The target was a bacterial universal stress protein.

Target sequence: MLKILVPIDGSDNSNRALDHLLTLRANGSALDIHLLNVQIPIDSGHARMFVSHDDIESWHRDEGLKALAGARARLDAAGIPYTHHIAVGHVADTIVRFANEHHFDKILMGTHGHGGLLQTLLGSVAKAVLERSPIPVTLVKPDAKG

Starting minibinder: DDEEEIEEEILLAFEEGLIVFVYLFLDLVEDYLEEEEEEVDEEELEEVEEFFFNYAFRFFVFQFPRQVKRIIERYNQ

Here is the predicted structure of the unmutated complex.
Amino acid sequence: MLKILVPIDGSDNSNRALDHLLTLRANGSALDIHLLNVQIPIDSGHARMFVSHDDIESWHRDEGLKALAGARARLDAAGIPYTHHIAVGHVADTIVRFANEHHFDKILMGTHGHGGLLQTLLGSVAKAVLERSPIPVTLVKPDAKG
Amino acid sequence: DDEEEIEEEILLAFEEGLIVFVYLFLDLVEDYLEEEEEEVDEEELEEVEEFFFNYAFRFFVFQFPRQVKRIIERYNQ
């Protein structure tokens, strides 16, 4: 059974990477699927003066669940089991560290295929993960046909 | 008047929250630009600023929901 980490940022592009997993599963591959959303740290000195650690944790949890909702709905609708995770840190470093520390076989993620902030952010993370990952990374480009 | 004192405290907390919002927004944009290895053109910068402005605003509303609600109610009167 392949243990696959799927970073999800809530974008349509990251959610469409799951369509590749659905194809692999339909072809008989046994997959242990883990979704990961990485929340950016709130370490601004001004914010920290007025906001408790517990409030920041609640914010990260709520934002992380929001980001994962589309991917989770896709897998739930397909009847595919998965585990989800929410981590806090610098996105590419956190993805690589999480994959390595938890002994994942592969990282599966989208890549940016159009301009715009969301596509640009995902593309920068994907590039950094490729450069830093000690395990295989599969990039799924947005399919212009669907 | 107890109601006037309560509203003054709410407005002061709201003003402090706006300061947090502005600095969080600026720090997020600055951190993004420092971590980005490639130059960010003007169109991308506008998109980055819009993204982090909305992020910081949502955090501000999350942190100060009662104060935001009361200010909105005053403006709708």

All the structures and binding effects described here came from computational prediction, and none from a laboratory test.

## Design 1: Y32->L + Y55->W

In the starting binder, which served as the first lead, Y32 lay against target L121, while Y55 touched target I40 and hydrogen-bonded to target W59. The predicted binding verdict on Y32->L + Y55->W was unfavorable. The variant could not be placed reliably on the target. Tryptophan is bulkier than tyrosine and lacks its hydroxyl, which may have mattered, but either mutation could have been responsible.

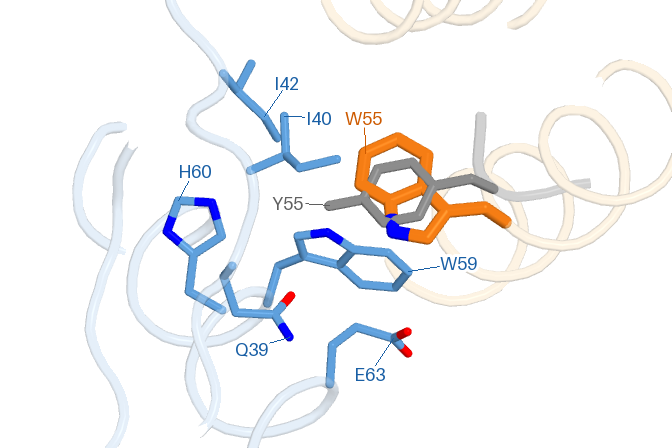
Y55->W near target I40, I42 and W59, with the old side chain in gray, the new one in orange and target residues in blue. Dashes in these pictures mark polar contacts in a single prediction; the text follows the consensus of the predictions, so the two can differ.

## Design 2: F59->D

Binder F59, on the second helix, sat against a hydrophobic patch formed by target I42, V51 and W59. With F59->D, predicted affinity went down. No dependable binding mode emerged. Aspartate covers little of such a patch and is costly to pull out of water, so the phenylalanine's nonpolar surface was probably missed.

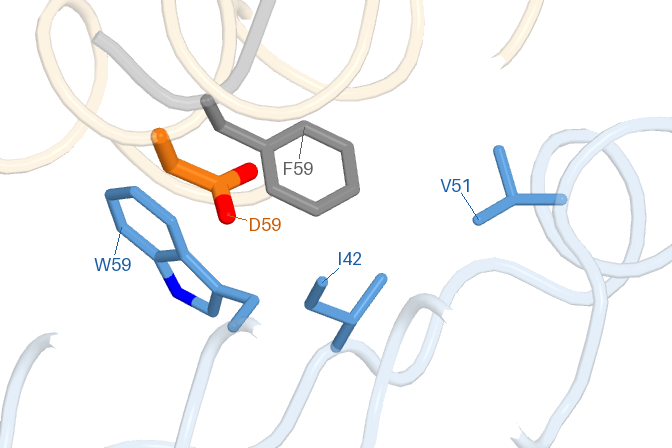
F59->D beside target I42, V51 and W59.

## Design 3: E37->K + E38->Y

In the loop between the binder's helices, E37 sat near the similarly charged target E131, and E38 formed a salt bridge with target K127. Computationally, the binder carrying E37->K + E38->Y bound less well than the current lead. Its position on the target was uncertain. Losing the salt bridge may have outweighed any relief from repulsion, though the mutations were not tried separately.

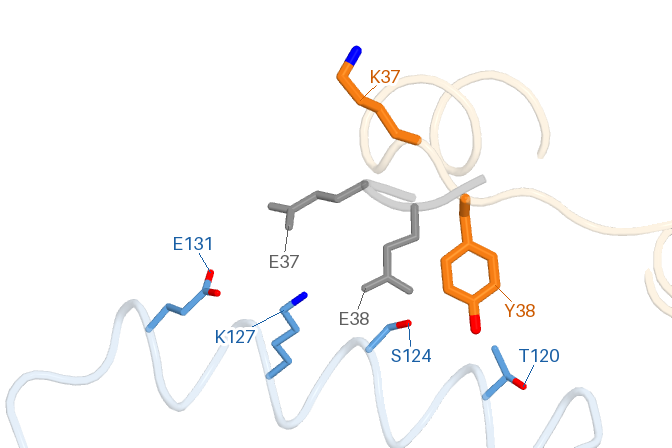
E37->K + E38->Y, overlaid on the earlier design's pose, near target K127 and E131.

## Design 4: E16->Q + Q63->I

Binder E16 only grazed target F50, while binder Q63 touched target V51 and hydrogen-bonded to target D55. E16->Q + Q63->I was a predicted gain for binding, and it became the current lead.

Q16 now rested against target F50, and I63 kept the contacts with target V51 and D55 without the hydrogen bond. A neutral amide plausibly suited the aromatic ring better than a charge did, and isoleucine is a natural partner for valine. The credit belonged to the pair.

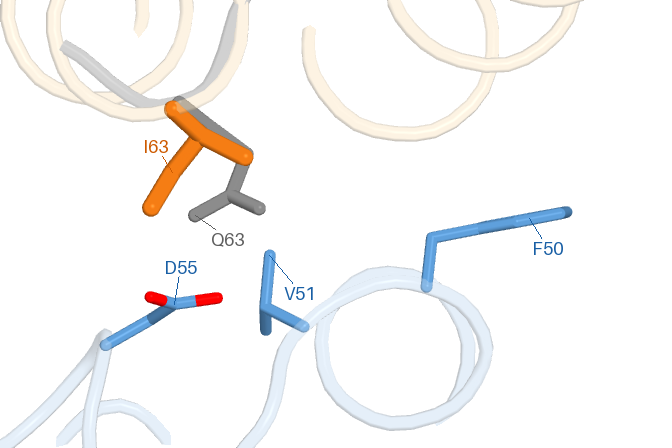
Q63->I among target F50, V51 and D55.

## Design 5: F59->W

Binder F59 still occupied the patch of target I42, V51 and W59. Placed in the current lead, F59->W shifted predicted binding sharply for the worse. The complex could no longer be modelled with confidence. Since both a small charged residue and a larger aromatic had lost ground here, the site seemed to need a particular shape as well as hydrophobicity.

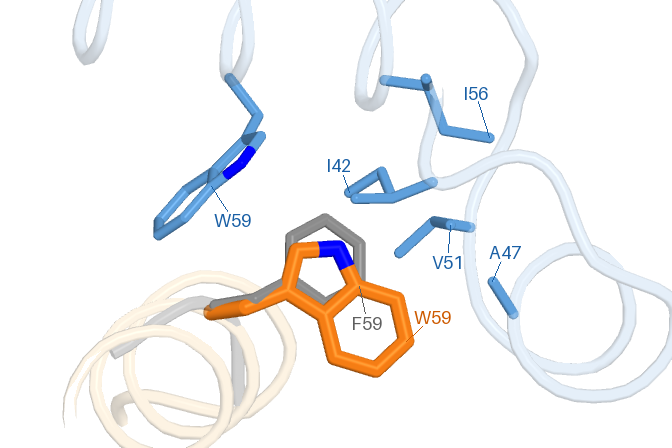
F59->W surrounded by target I42, A47, V51, I56 and W59.

## Design 6: E47->K + F59->V

The next change was E47->K + F59->V, replacing a binder glutamate that leaned on target L117 and the phenylalanine against target I42, V51 and W59. The predicted outcome was a steep decline. There was no trustworthy pose to inspect. Valine may have been too short to fill the patch, but the charge reversal could also have contributed.

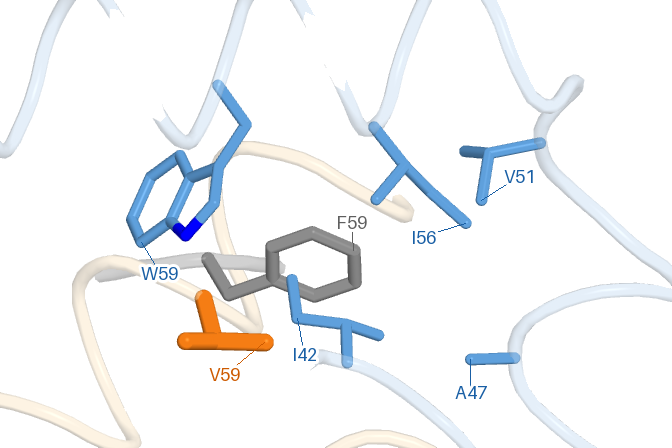
F59->V near target I42, V51 and W59.

## Design 7: R58->N + F62->L

Binder R58 lay along target W59 and formed a salt bridge with target E63, and binder F62 touched target S58 and W59. For R58->N + F62->L, the computed verdict was strongly unfavorable. The binder found no convincing placement. Asparagine cannot make that salt bridge and leucine has no flat ring, so together they probably weakened the hold around the target's tryptophan.

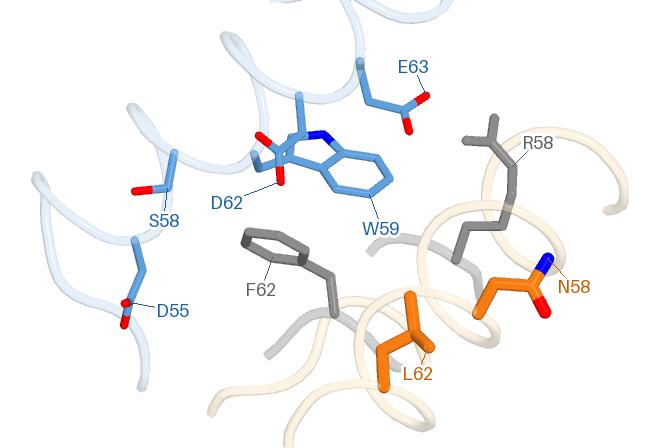
R58->N + F62->L, overlaid on the earlier design's pose, near target S58, W59 and E63.

## Design 8: F51->V

Binder F51 rested on target L118. With F51->V, predicted affinity stayed about level, and the current lead was kept. The valine only brushed target L121, and the contacts of binder E47 with target L117 and binder Y55 with target I42 dropped out. This leucine-rich part of the target apparently did not demand a large ring here.

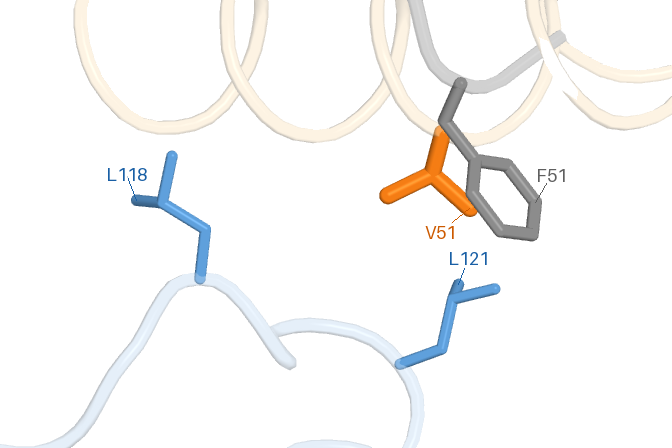
F51->V near target L118 and L121.

## Design 9: F52->Y

In the current lead, binder F52 made only glancing contact with target I40. The binder carrying F52->Y was computed to bind far better, and it took over as the current lead.

Y52 itself still just skimmed target I40. Binder L28 gained a contact with that residue, while binder L24 and Y55 lost target I42 and binder D27 lost target S44. The added hydroxyl may have subtly changed how the helices sat, but the contacts did not explain so large a gain.

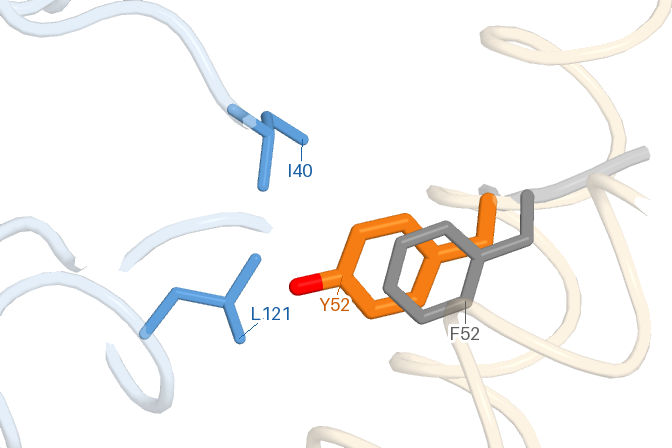
F52->Y near target I40 and L121.

## Design 10: I19->L + E44->D

Binder I19 had no consistent partner on the target, and binder E44 touched target T120. I19->L + E44->D was predicted to be binding-neutral and was not carried forward. L19 likewise stayed clear of the target, and the shorter D44 scarcely reached T120, suggesting that this contact contributed little.

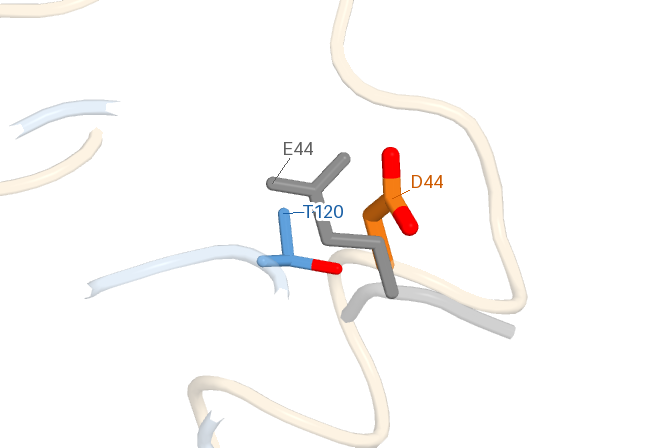
E44->D beside target T120.

## Design 11: F59->V + F62->I

Binder F59 and F62, about a helical turn apart, both touched target W59, with F59 also covering target I42 and V51 and F62 meeting target S58. Introducing F59->V + F62->I moved predicted binding strongly in the unfavorable direction. No reliable pose was obtained. Both replacements are smaller and beta-branched, so they may have left gaps and destabilized the helix, with neither one's share known.

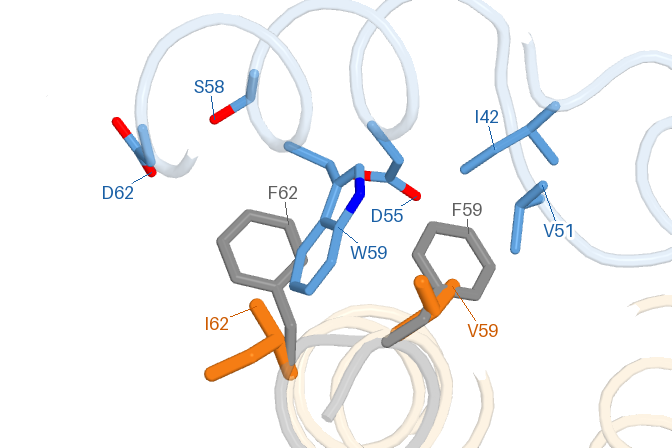
F59->V + F62->I near target I42, V51, S58 and W59.

## Design 12: V20->K + E47->S

V20->K + E47->S changed a valine on the binder's first helix that nestled against target A47 and F50, along with a glutamate that touched target L117. The modelled result was a large decline in binding. The docking became uncertain. A long, charged lysine in a small nonpolar contact was the likelier culprit, although the serine could not be ruled out.

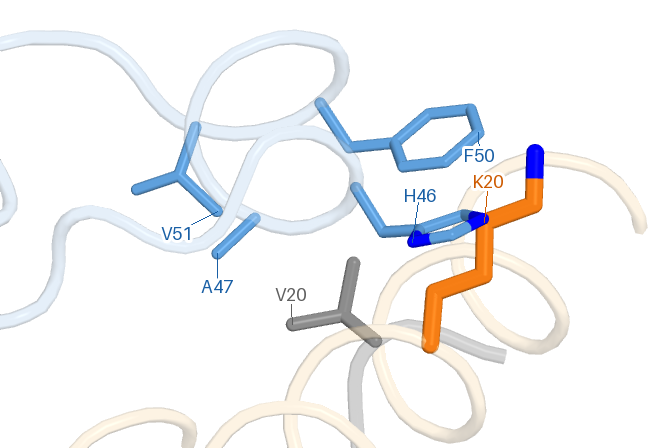
V20->K, overlaid on the earlier design's pose, near target H46, A47, F50 and V51.

## Design 13: E36->Q + F62->Y

Binder E36, in the loop, hydrogen-bonded to target S124, and binder F62 lay against target S58 and W59. The predicted verdict on E36->Q + F62->Y was favorable, making this the current lead.

Q36 had no lasting target contact. Y62 kept the old ring's contacts and added hydrogen bonds to target D62 and the backbone of target S58. Elsewhere, binder L24 and Y55 regained target I42, binder Y32 reached target L117, and binder L28 left target I40. Keeping the ring while adding a hydroxyl for nearby polar groups was an appealing explanation, but F62->Y was never tried alone.

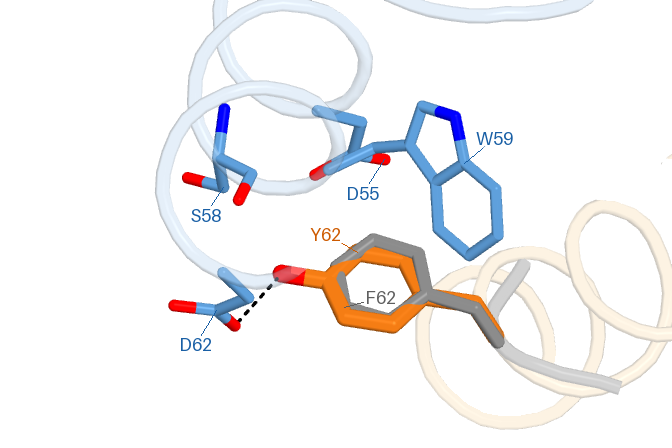
F62->Y among target D55, S58, W59 and D62.

## Design 14: V48->A

Binder V48 touched target L117. Predicted affinity was essentially flat with V48->A, so the current lead stood. Alanine no longer reached the target, binder Y32 lost target L117 and L121, and binder F51 traded target L117 for H114. That so much could shift at no clear cost suggested a forgiving part of the interface.

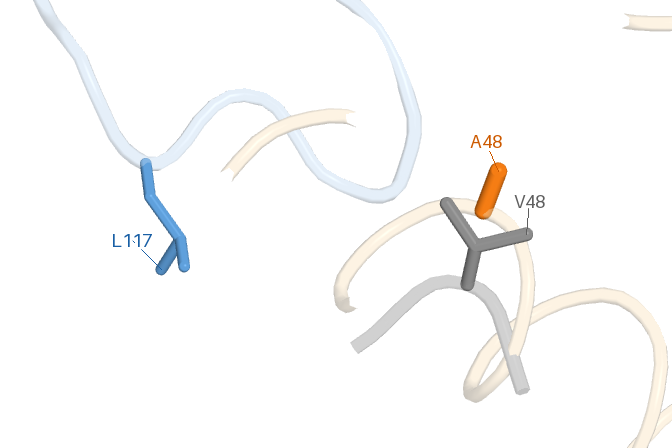
V48->A beside target L117.

## Design 15: D2->S + Y23->G

Binder D2 had no regular contact with the target, whereas binder Y23 lay against target H46. Computationally, D2->S + Y23->G bound much more weakly than the current lead. S2 remained away from the target, and G23 only grazed target S44. Binder Q67 also lost its hydrogen bond to the backbone of target F50. Suspicion fell on the missing tyrosine ring.

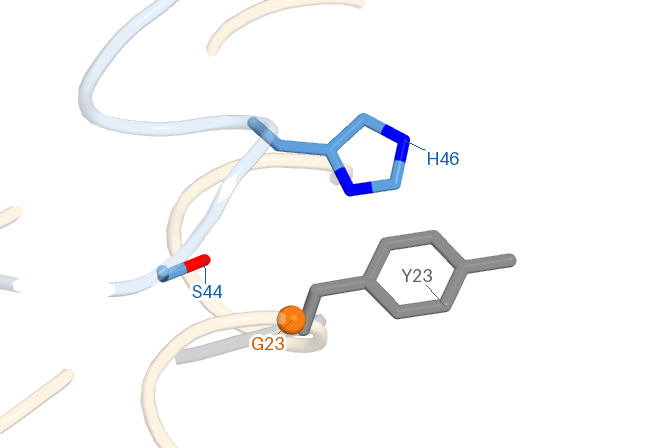
Y23->G near target S44 and H46.

## Design 16: Y23->G

Here Y23->G was made alone, again removing the binder ring that met target H46. It was a large predicted loss for binding, so D2->S was not needed to explain the previous result.

G23 made only faint contact with target S44 and H46. Binder V20 slipped from target H46 toward V51, and the Q67 hydrogen bond disappeared again. A new hydrogen bond from binder D27 to target S44 did not compensate. Glycine removes side-chain packing and also destabilizes helices, and both effects could have counted.

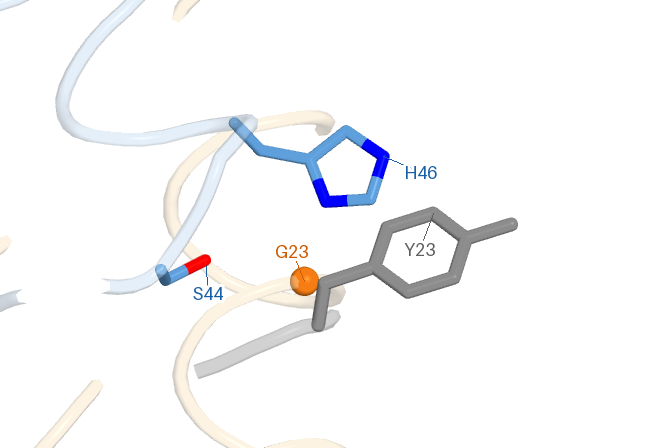
Y23->G on its own, with target S44 and H46.

## Design 17: E50->A

Binder E50, on the second helix, had no persistent target contact. Placing E50->A in the current lead left predicted binding where it was, and the mutation was not kept. A50 did not engage the target either, though binder L28 picked up target I40. A helix-friendly replacement away from the interface presumably had little to disturb.

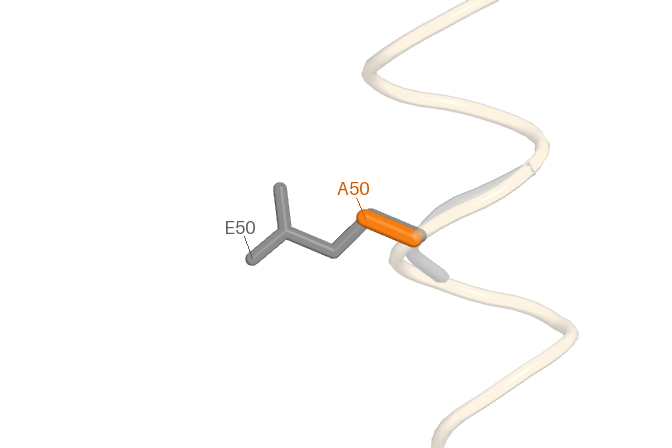
E50->A, with no target residue close enough to be drawn.

## Design 18: R70->K

The mutation R70->K altered the binder side chain that formed a salt bridge with target D55. The predicted outcome was no real change, and the current lead remained. Lysine preserved the bridge and added a hydrogen bond to target S52. Either positive side chain seemed adequate.

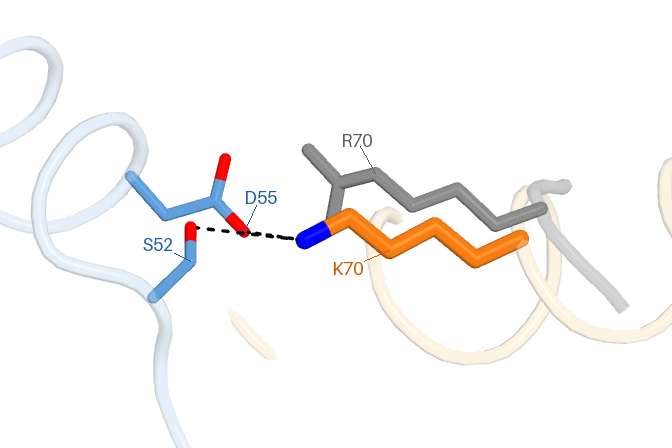
R70->K beside target S52 and D55.

## Design 19: E35->D

Binder E35, at the end of the first helix, lightly brushed target H90. The computed verdict on E35->D was neutral, so it was not adopted. D35 hydrogen-bonded to target H90, but binder E37 moved near the negative target E131 and binder Y32 lost target L117 and L121. These changes may have cancelled, or simply mattered little.

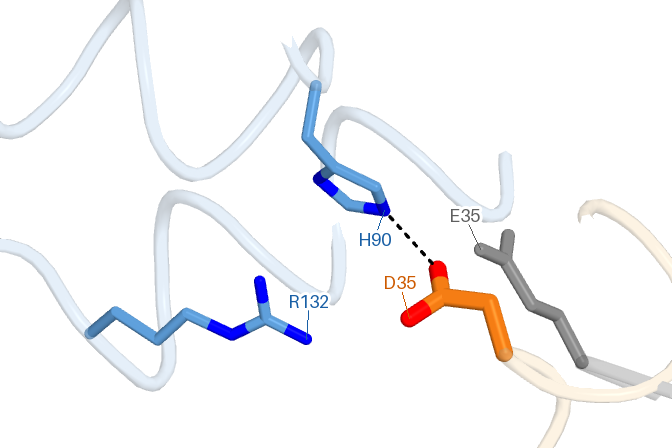
E35->D near target H90 and R132.

## The final binder

The best overall was design 13, carrying E16->Q + E36->Q + F52->Y + F62->Y + Q63->I. It had a confidently modelled interface and was predicted to bind far better than the starting binder.

Final sequence: DDEEEIEEEILLAFEQGLIVFVYLFLDLVEDYLEEQEEEVDEEELEEVEEFYFNYAFRFFVYIFPRQVKRIIERYNQ

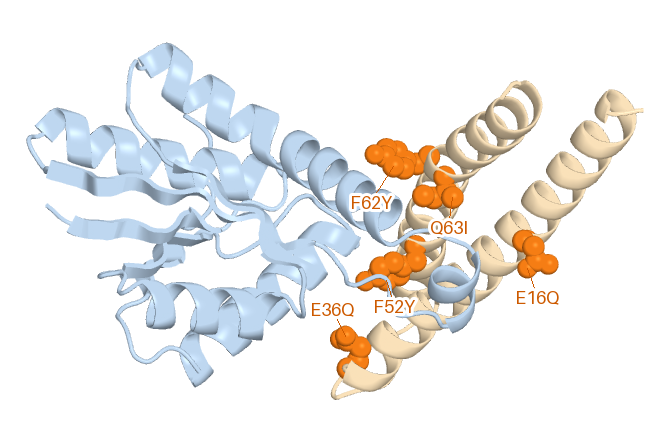
The final complex, with the target in pale blue, the binder in pale orange and the side chains that differ from the start as orange spheres.

## What this target wanted

The predictions favored an aromatic cluster around target W59. At binder position 59, phenylalanine beat both aspartate and tryptophan against target I42, V51 and W59. Binder Y55, R58 and Y62 surrounded it, combining packing with hydrogen bonds and a salt bridge to target E63, though the evidence for these came from paired mutations. Tyrosine was strongly preferred to phenylalanine at binder position 52, for unclear reasons.

Along target H46 to D55, the models favored keeping binder Y23 and the small nonpolar V20, with neutral Q16 and hydrophobic I63 as a pair. Arginine or lysine served at binder position 70. Binder positions 48 and 51, facing the target's leucines, each tolerated a smaller side chain.

The predictions argued against glycine at binder position 23 and against charge or extra bulk at 59. More tentatively, they disfavored aliphatic replacements at 59 and 62, lysine at 20, and giving up the salt bridges of binder E38 and R58. An extra hydrogen bond at the edge of the interface was not enough to improve predicted binding.